A tryptophan sits in a loop at one edge of this site on the probable GTP-binding protein EngB. Our 80-residue minibinder lays its third helix across the site, while its first helix touches the rim.

Target sequence: MLIKSAKYLISSPSYDKCPIADKPEYAFIGRSNVGKSSLINMLVNQKNLAKTSGTPGKTQLINHFIVNDSWYLVDLPGYGYAKRSQKDRNRWEQMIENYMRKRENLVNVFVLIDSRHSPQKNDLEFIQKLAVWQIPFVLVFTKADKEKPAVVKKNEQLFLNKMRESWQFLPQSFITSADKKQGREELLHFIESCNNNTLQK

Starting binder: MFEDLLQRLKDFMKSQNASEEDQQYFIDKFHANAAKKVEEGKKKGMTDEEVYEAVEQGVMVLKRQVFRLMMFLKLMGLNR

Predicted complex (target, then binder):
């Protein structure tokens, strides 16, 4: 897929305040500091379109971007944010569940996993929630340039093997590096394939 | 009034190998959405063409929901 444009559209506190559901939508989520903003900026070939959520005390929001005037890219607030109060964690969980269950035009979820680490409990627990919510997803292993390729591949295989305990078929997975633009074309091709399937008459 | 739009949705669901139960679920949603758009259109004084376009947009949403469900069922190794 050629990226012709990408623009910030709106930040929403909940699914019912999101833009009209007139375009296919792809949501990006992961643990805090997994490199989500850098990945999004790599995909759309822009330096500062998606920004790290670093404003203290601000409510975490659903951030919509419009790409090629034809599909939505959504930056979701991550799970495992270490300094969330219990009230804010409950609000975050309710907002994410409502978004996943009720966002009518959501096509797929991109779950970002740090490729430098063995399988993390928070990542595996979130994926089980996607099963409960009946939402398809893919795995995006990030920061692949920050570790030896053999270690990255081992960690990917460990994660997939852990998933085989509960999943009969595994999601598609991508090994990526924002700094090296690794995996960019594969991710964009996946989105293009999904778009083409939903636009056919 | 919207038989061509319903047929597009049915053809899409067949192309996605949706089960008969899932197809009926989305057919029921189509009829409910179309009835709602017709009622809203009468209240707003919409033309038949404007109502048709609104129902057509609803079909595009339903096609995405069908596609999403089929991807999830494939991931779980389920066909309903």
């Amino acid at each position: 897929m050629l990226i012709k444009s990408a623009k910030y559209l709106i930040s929403s506190p909940s699914y019912d305040k999101c833009p009209i559901a007139d375009k296919p939508e792809y949501a990006f989520i992961g643990r805090s500091n997994v490199g989500k903003s850098s990945l999004i900026n790599m995909l759309v070939n822009q330096k500062n379109l998606a920004k790290t959520s670093g404003t203290p005390g601000k409510t975490q929001l659903i951030n919509h971007f419009i790409v090629n005037d034809s599909w939505y890219l959504v930056d979701l607030p991550g799970y495992g944010y270490a300094k969330r109060s219990q009230k804010d964690r409950n609000r975050w969980e309710q907002m994410i569940e409502n978004y996943m269950r009720k966002r009518e035009n959501l096509v797929n979820v991109f779950v970002l996993i740090d490729s430098r680490h063995s399988p993390q409990k928070n990542d595996l627990e979130f994926i089980q929630k996607l099963a409960v919510w009946q939402i398809p997803f893919v795995l995006v292993f990030t920061k692949a340039d920050k570790e030896k390729p053999a270690v990255v591949k081992k960690n990917e295989q460990l994660f997939l093997n852990k998933m085989r305990e509960s999943w009969q078929f595994l999601p598609q997975s991508f090994i990526t590096s924002a700094d090296k633009k690794q995996g960019r074309e594969e991710l964009l091709h996946f989105i293009e394939s999904c778009n083409n399937n939903t636009l056919q008459k | 009034m919207f038989e061509d739009l319903l047929q597009r949705l049915k053809d899409f669901m067949k192309s996605q190998n949706a089960s008969e139960e899932d197809q009926q679920y989305f057919i029921d949603k189509f009829h409910a959405n179309a009835a709602k758009k017709v009622e809203e259109g009468k209240k707003k004084g919409m033309t038949d063409e404007e109502v048709y376009e609104a129902v057509e947009q609803g079909v595009m949403v339903l096609k995405r929901q069908v596609f999403r469900l089929m991807m999830f069922l494939k991931l779980m190794g389920l066909n309903r």

All structures and outcomes here are computed rather than measured, with each change in binding reflecting how a structure prediction model rates the variant's interface. Each variant adds one binder mutation to the best design so far.

## R68I

Is the R68I variant worse at binding the target than the starting design?

Prediction: Yes, it is far worse. From the third helix, R68 hydrogen-bonds to the backbone of target R103 and L106 and rests against L106 and P136. Isoleucine's side chain cannot make those bonds, which may be part of why the binder can no longer be placed reliably. We keep R68.

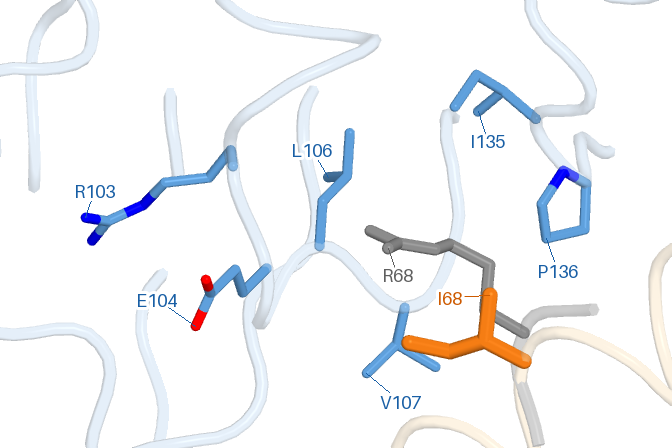
R68I, with the old side chain in gray, the new one in orange, and target residues including R103, L106 and P136 in blue. Dashes in these pictures mark polar contacts in a single prediction; the text counts only contacts that most of the models share.

## F72D

Does F72D sacrifice binding strength?

Prediction: Yes, a great deal of it. One turn along the helix, F72 lies against target A131, Q134, I135 and P136. With aspartate, no dependable bound arrangement emerges, plausibly because a small, charged group is costly to bury on this largely nonpolar patch. F72 stays.

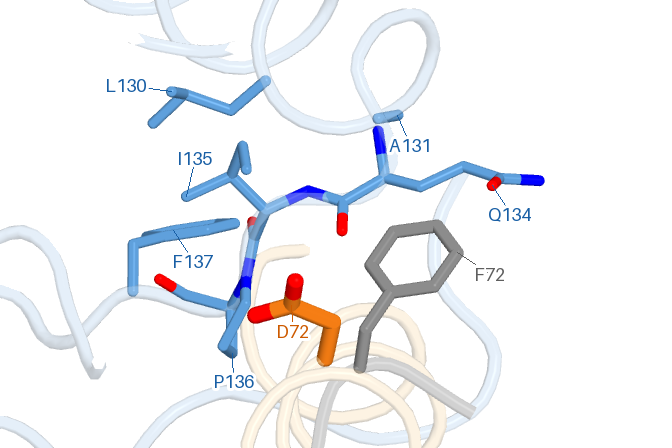
F72D laid onto the earlier design's pose, near target A131, Q134, I135 and P136.

## F12Y

Can you tell me whether F12Y makes the binder less sticky toward the target?

Prediction: No, it becomes stickier. In the first helix, F12 simply leans on target N197. Tyrosine keeps the ring and adds a hydroxyl, and its new hydrogen bond to N197 probably helps. Binder K63 also gains a bond to the backbone of target T198. We carry F12Y forward.

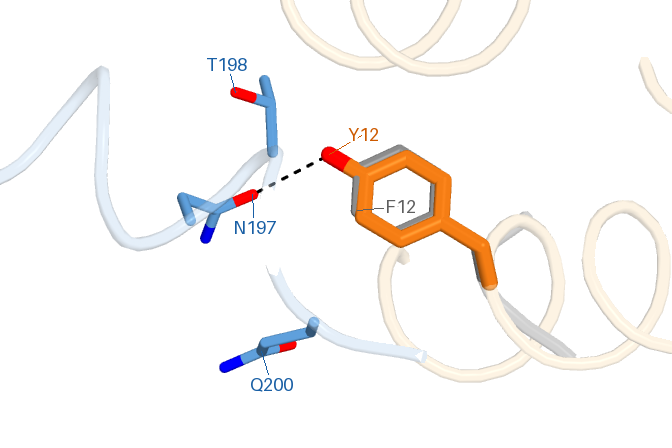
F12Y beside target N197, T198 and Q200.

## F72T

Does the F72T variant bind worse than the best design so far?

Prediction: Yes, much worse. Threonine touches target Q134 and hydrogen-bonds to its backbone, but gives up the ring's contacts with A131, I135 and P136. Although binder M76 now reaches target A131, the new interactions apparently cannot replace broad nonpolar coverage. We keep phenylalanine.

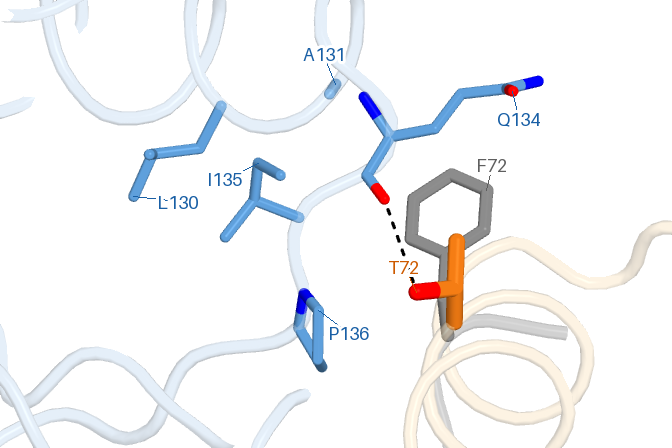
F72T with target A131, Q134, I135 and P136.

## F72H

Does F72H give up binding strength?

Prediction: Yes, the loss is large. Histidine still meets target A131, Q134 and P136, but no longer I135. A flat ring alone seems insufficient, perhaps because histidine's polar nitrogens must shed water without finding a partner. The mutation is dropped.

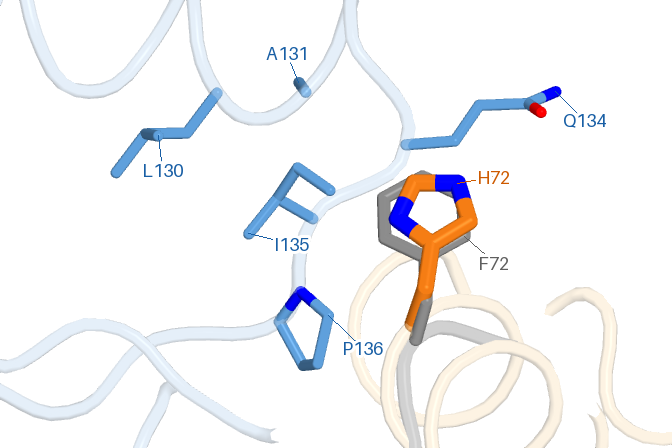
F72H near target A131, Q134, I135 and P136.

## F67L

With F67L, would you say the binder becomes less sticky?

Prediction: No, it becomes stickier. On the third helix, F67 contacts target V107, C194, N197 and T198, and leucine keeps all but V107. Meanwhile, binder Y12 settles against target N197 and T198, and binder M60 against T198. The smaller side chain may let its neighbours approach more closely. F67L joins F12Y.

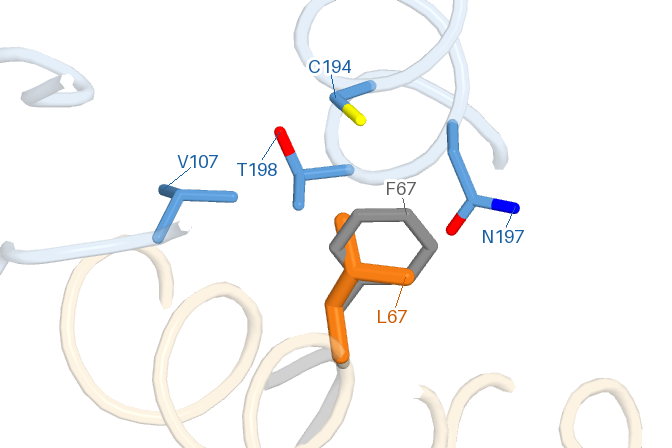
F67L among target V107, C194, N197 and T198.

## R64W

Is the R64W variant a poorer binder than the best design so far?

Prediction: No, it is better. At this stage R64, on the third helix, touches target K23, P24, V107 and T198. Tryptophan retains these, adds D22 and N105, and hydrogen-bonds to T198. Its broad ring system, with an NH to donate, appears to suit this mixed surface. Binder Q57, M71 and L75 also gain contacts with target D22, C194 and W167, respectively. We carry R64W forward.

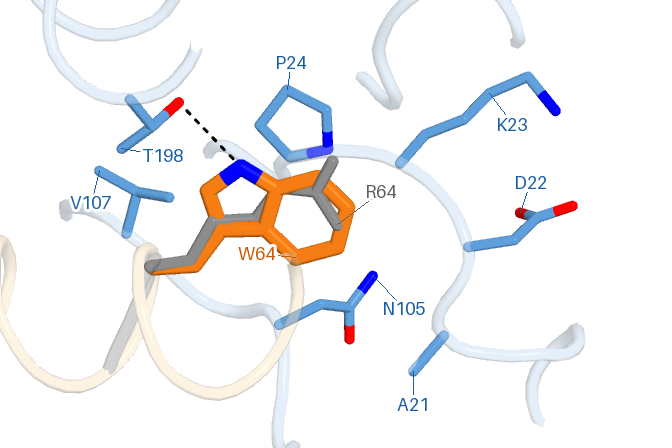
R64W with target D22, K23, P24, N105, V107 and T198.

## N79I

Does N79I cost binding strength?

Prediction: No, strength is roughly preserved. Position 79 lies in a loop near the binder's end, where neither asparagine nor isoleucine keeps hold of the target. Binder R68 picks up a contact with target V107, without evident benefit. We keep N79.

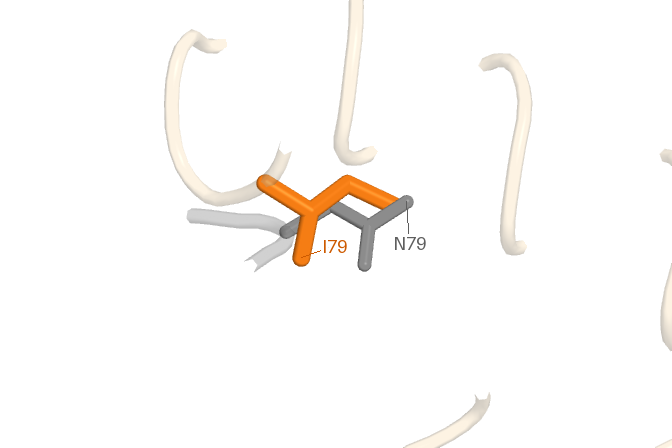
N79I, with no target residue close enough to draw.

## F72M

What about F72M: does the binder become less sticky?

Prediction: No, it is about equally sticky. Methionine preserves the contacts with target Q134, I135 and P136 and trades A131 for W167, while binder M71 loses touch with target C194. This suggests that nonpolar bulk can stand in for the aromatic ring. With no clear gain, F72 stays.

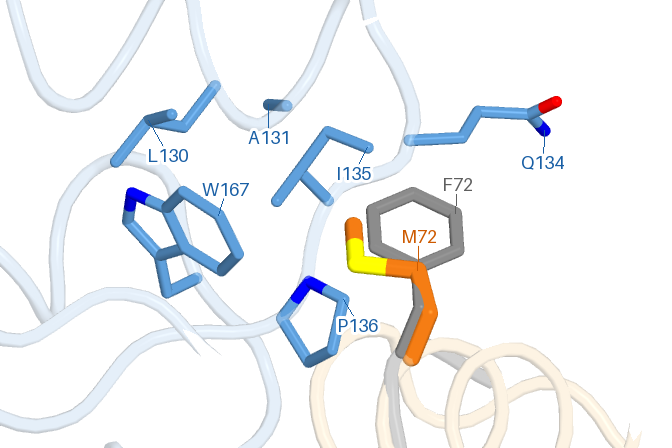
F72M near target A131, Q134, I135, P136 and W167.

## L67T

Is the L67T variant worse at binding the target than the best design so far?

Prediction: Yes, it is worse. By now L67 reaches target V107 as well as C194, N197 and T198, whereas threonine only grazes V107 and T198. Binder Y12 also loses its hydrogen bond to target N197, though binder R68 gains contact with V107. Threonine is probably too short and polar to fill this space. We keep leucine.

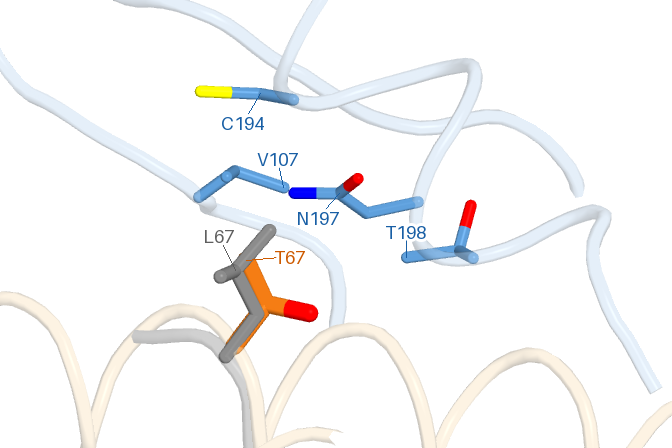
L67T among target V107, C194, N197 and T198.

## R68V

Does R68V sacrifice binding strength?

Prediction: Yes, strength is sacrificed. Valine keeps the contact with target P136 and adds V107, but the hydrogen bonds to the backbone of R103 and L106 disappear. Binder L67 also parts from target V107, and binder M71 from target N108 and C194. The missing bonds are a likely cause, though the contacts do not explain why isoleucine's penalty in the starting design is larger. R68 stays.

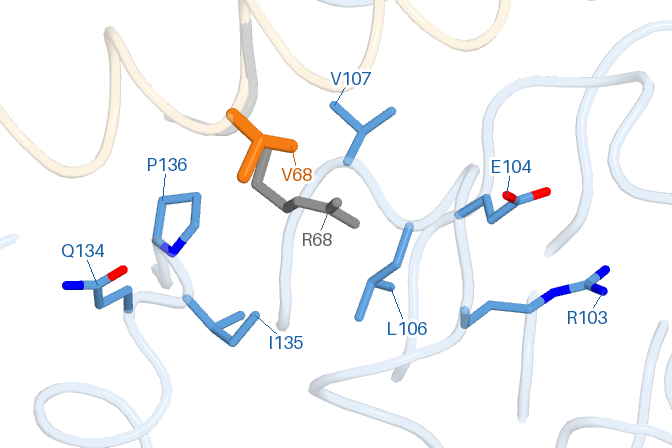
R68V beside target R103, L106, V107 and P136.

## F72L

Tell me, if you can: is the binder less sticky with F72L?

Prediction: No, it is about as sticky. Leucine lets go of target A131 but still covers Q134, I135 and P136. Binder K63 loses its bond to the backbone of target T198, and binder M71 its contact with target C194, at no clear cost. Like methionine, leucine is hydrophobic and reaches I135, which may be what separates both from the polar replacements. We retain F72.

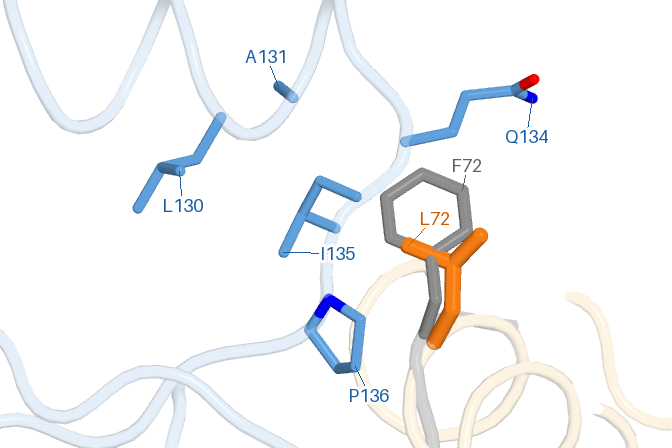
F72L with target A131, Q134, I135 and P136.

## Y12L

Does the Y12L variant bind less well than the best design so far?

Prediction: Yes, it binds less well. Y12 hydrogen-bonds to target N197 and lies against both N197 and T198, while leucine merely brushes N197. Binder R68 gains contact with target V107, but that apparently cannot offset losing tyrosine's reach and hydroxyl. Y12 stays.

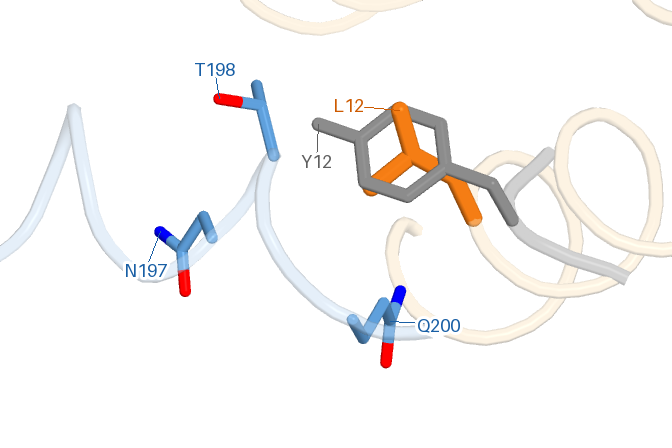
Y12L beside target N197, T198 and Q200.

## M76K

Is binding strength lost with M76K?

Prediction: No, it stays about the same. Near the end of the third helix, M76 rests on target W167, and lysine contacts F169 instead. Its long carbon chain can plausibly lie along an aromatic ring while leaving the charge in water. We keep M76.

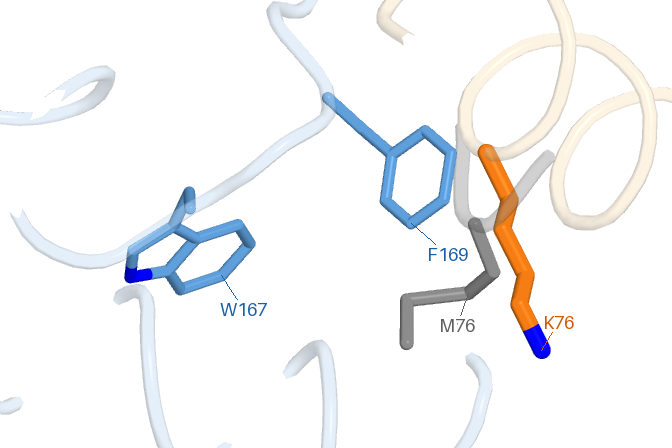
M76K near target W167 and F169.

## W64E

With W64E, do you expect the binder to become less sticky?

Prediction: Yes, far less sticky. W64 spans target D22, K23, P24, N105, V107 and T198 and hydrogen-bonds to T198. With glutamate, the binder's placement becomes uncertain. Losing the broad ring probably matters, and a negative charge near target D22 may add to the cost. Tryptophan stays.

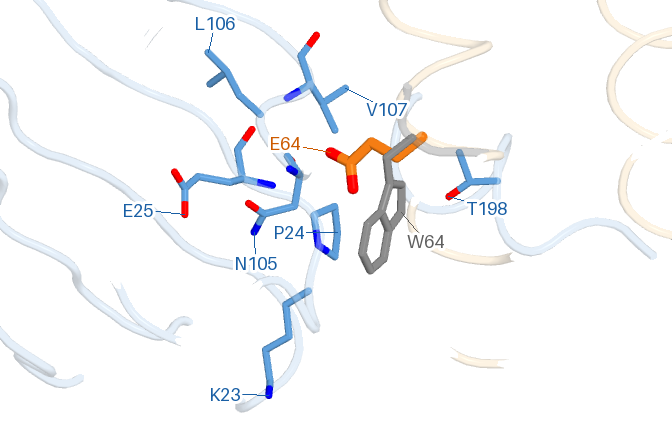
W64E laid onto the earlier design's pose, near target K23, P24, N105, V107 and T198.

## N79R

Is the N79R variant worse at binding than the best design so far?

Prediction: No, it is roughly equivalent. Despite its length and charge, arginine finds no lasting partner from this loop, and neither does asparagine. Binder R68 adds a contact with target V107, to little apparent effect. N79 remains.

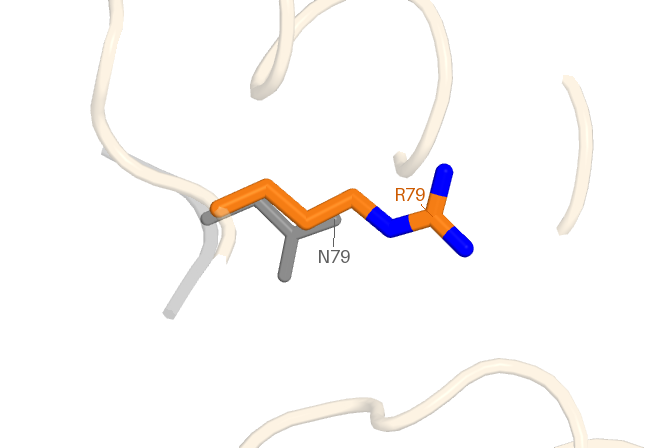
N79R, with no target residue near enough to show.

## K74A

Does K74A sacrifice binding strength?

Prediction: No, strength is essentially preserved. Although K74 belongs to the third helix, it only skims target F169, as does alanine, so its long, charged side chain seems to contribute little. Binder R68 again gains contact with target V107. We keep K74.

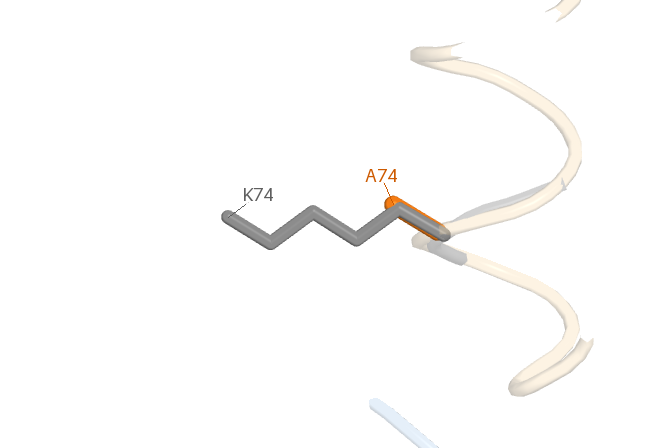
K74A, with no target residue close enough to draw.

## M76T

Can you say whether M76T leaves the binder less sticky?

Prediction: No, it is about equally sticky. Threonine maintains methionine's contact with target W167, and binder R68 adds one with target V107. Together with the lysine variant, this suggests a position tolerant of different sizes and polarities. M76 stays.

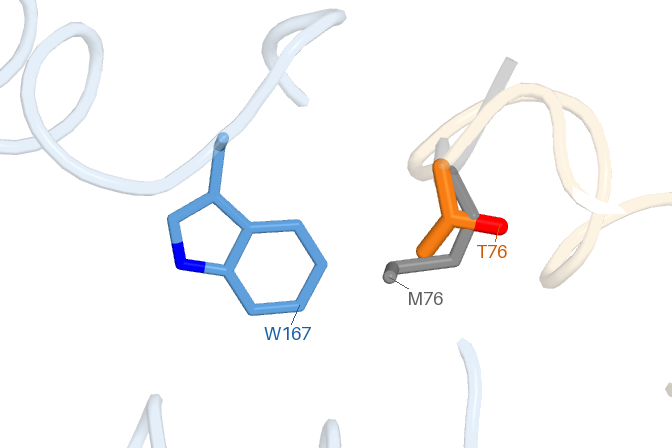
M76T beside target W167.

## What does this target want?

The best design overall combines F12Y, R64W and F67L. It is predicted to bind far better than the start, and its interface is modelled with confidence.

Final binder: MFEDLLQRLKDYMKSQNASEEDQQYFIDKFHANAAKKVEEGKKKGMTDEEVYEAVEQGVMVLKWQVLRLMMFLKLMGLNR

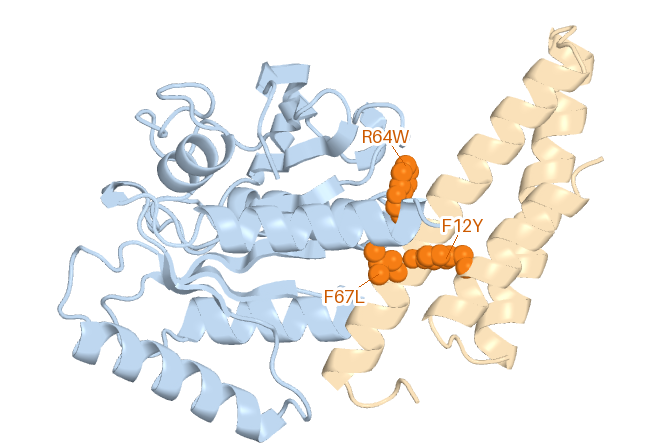
The whole final complex, with the target in pale blue, the binder in pale orange, and the side chains changed by F12Y, R64W and F67L as orange spheres.

The predictions favor a helix with a fitted hydrophobic face, supported by hydrogen bonds. At binder position 64 they favor tryptophan, spreading from target D22 and P24 to V107 and T198. At binder position 67 they prefer leucine to both the larger phenylalanine and the smaller, polar threonine. Binder position 72 calls for a sizeable nonpolar side chain against target I135 and P136, with phenylalanine, methionine and leucine serving about equally. Binder M71 and L75 complete this face, though no variant tests them.

Among polar contacts, the predictions favor arginine at binder position 68, reaching the backbone of target R103 and L106, and tyrosine at binder position 12, bonding to target N197. Binder positions 74, 76 and 79 accept the mutations tried with little computed change. What the predictions advise against in the binder is a polar or charged residue at 72, glutamate at 64, threonine at 67, and trading the hydrogen-bonding side chains at 12 and 68 for shorter aliphatic ones.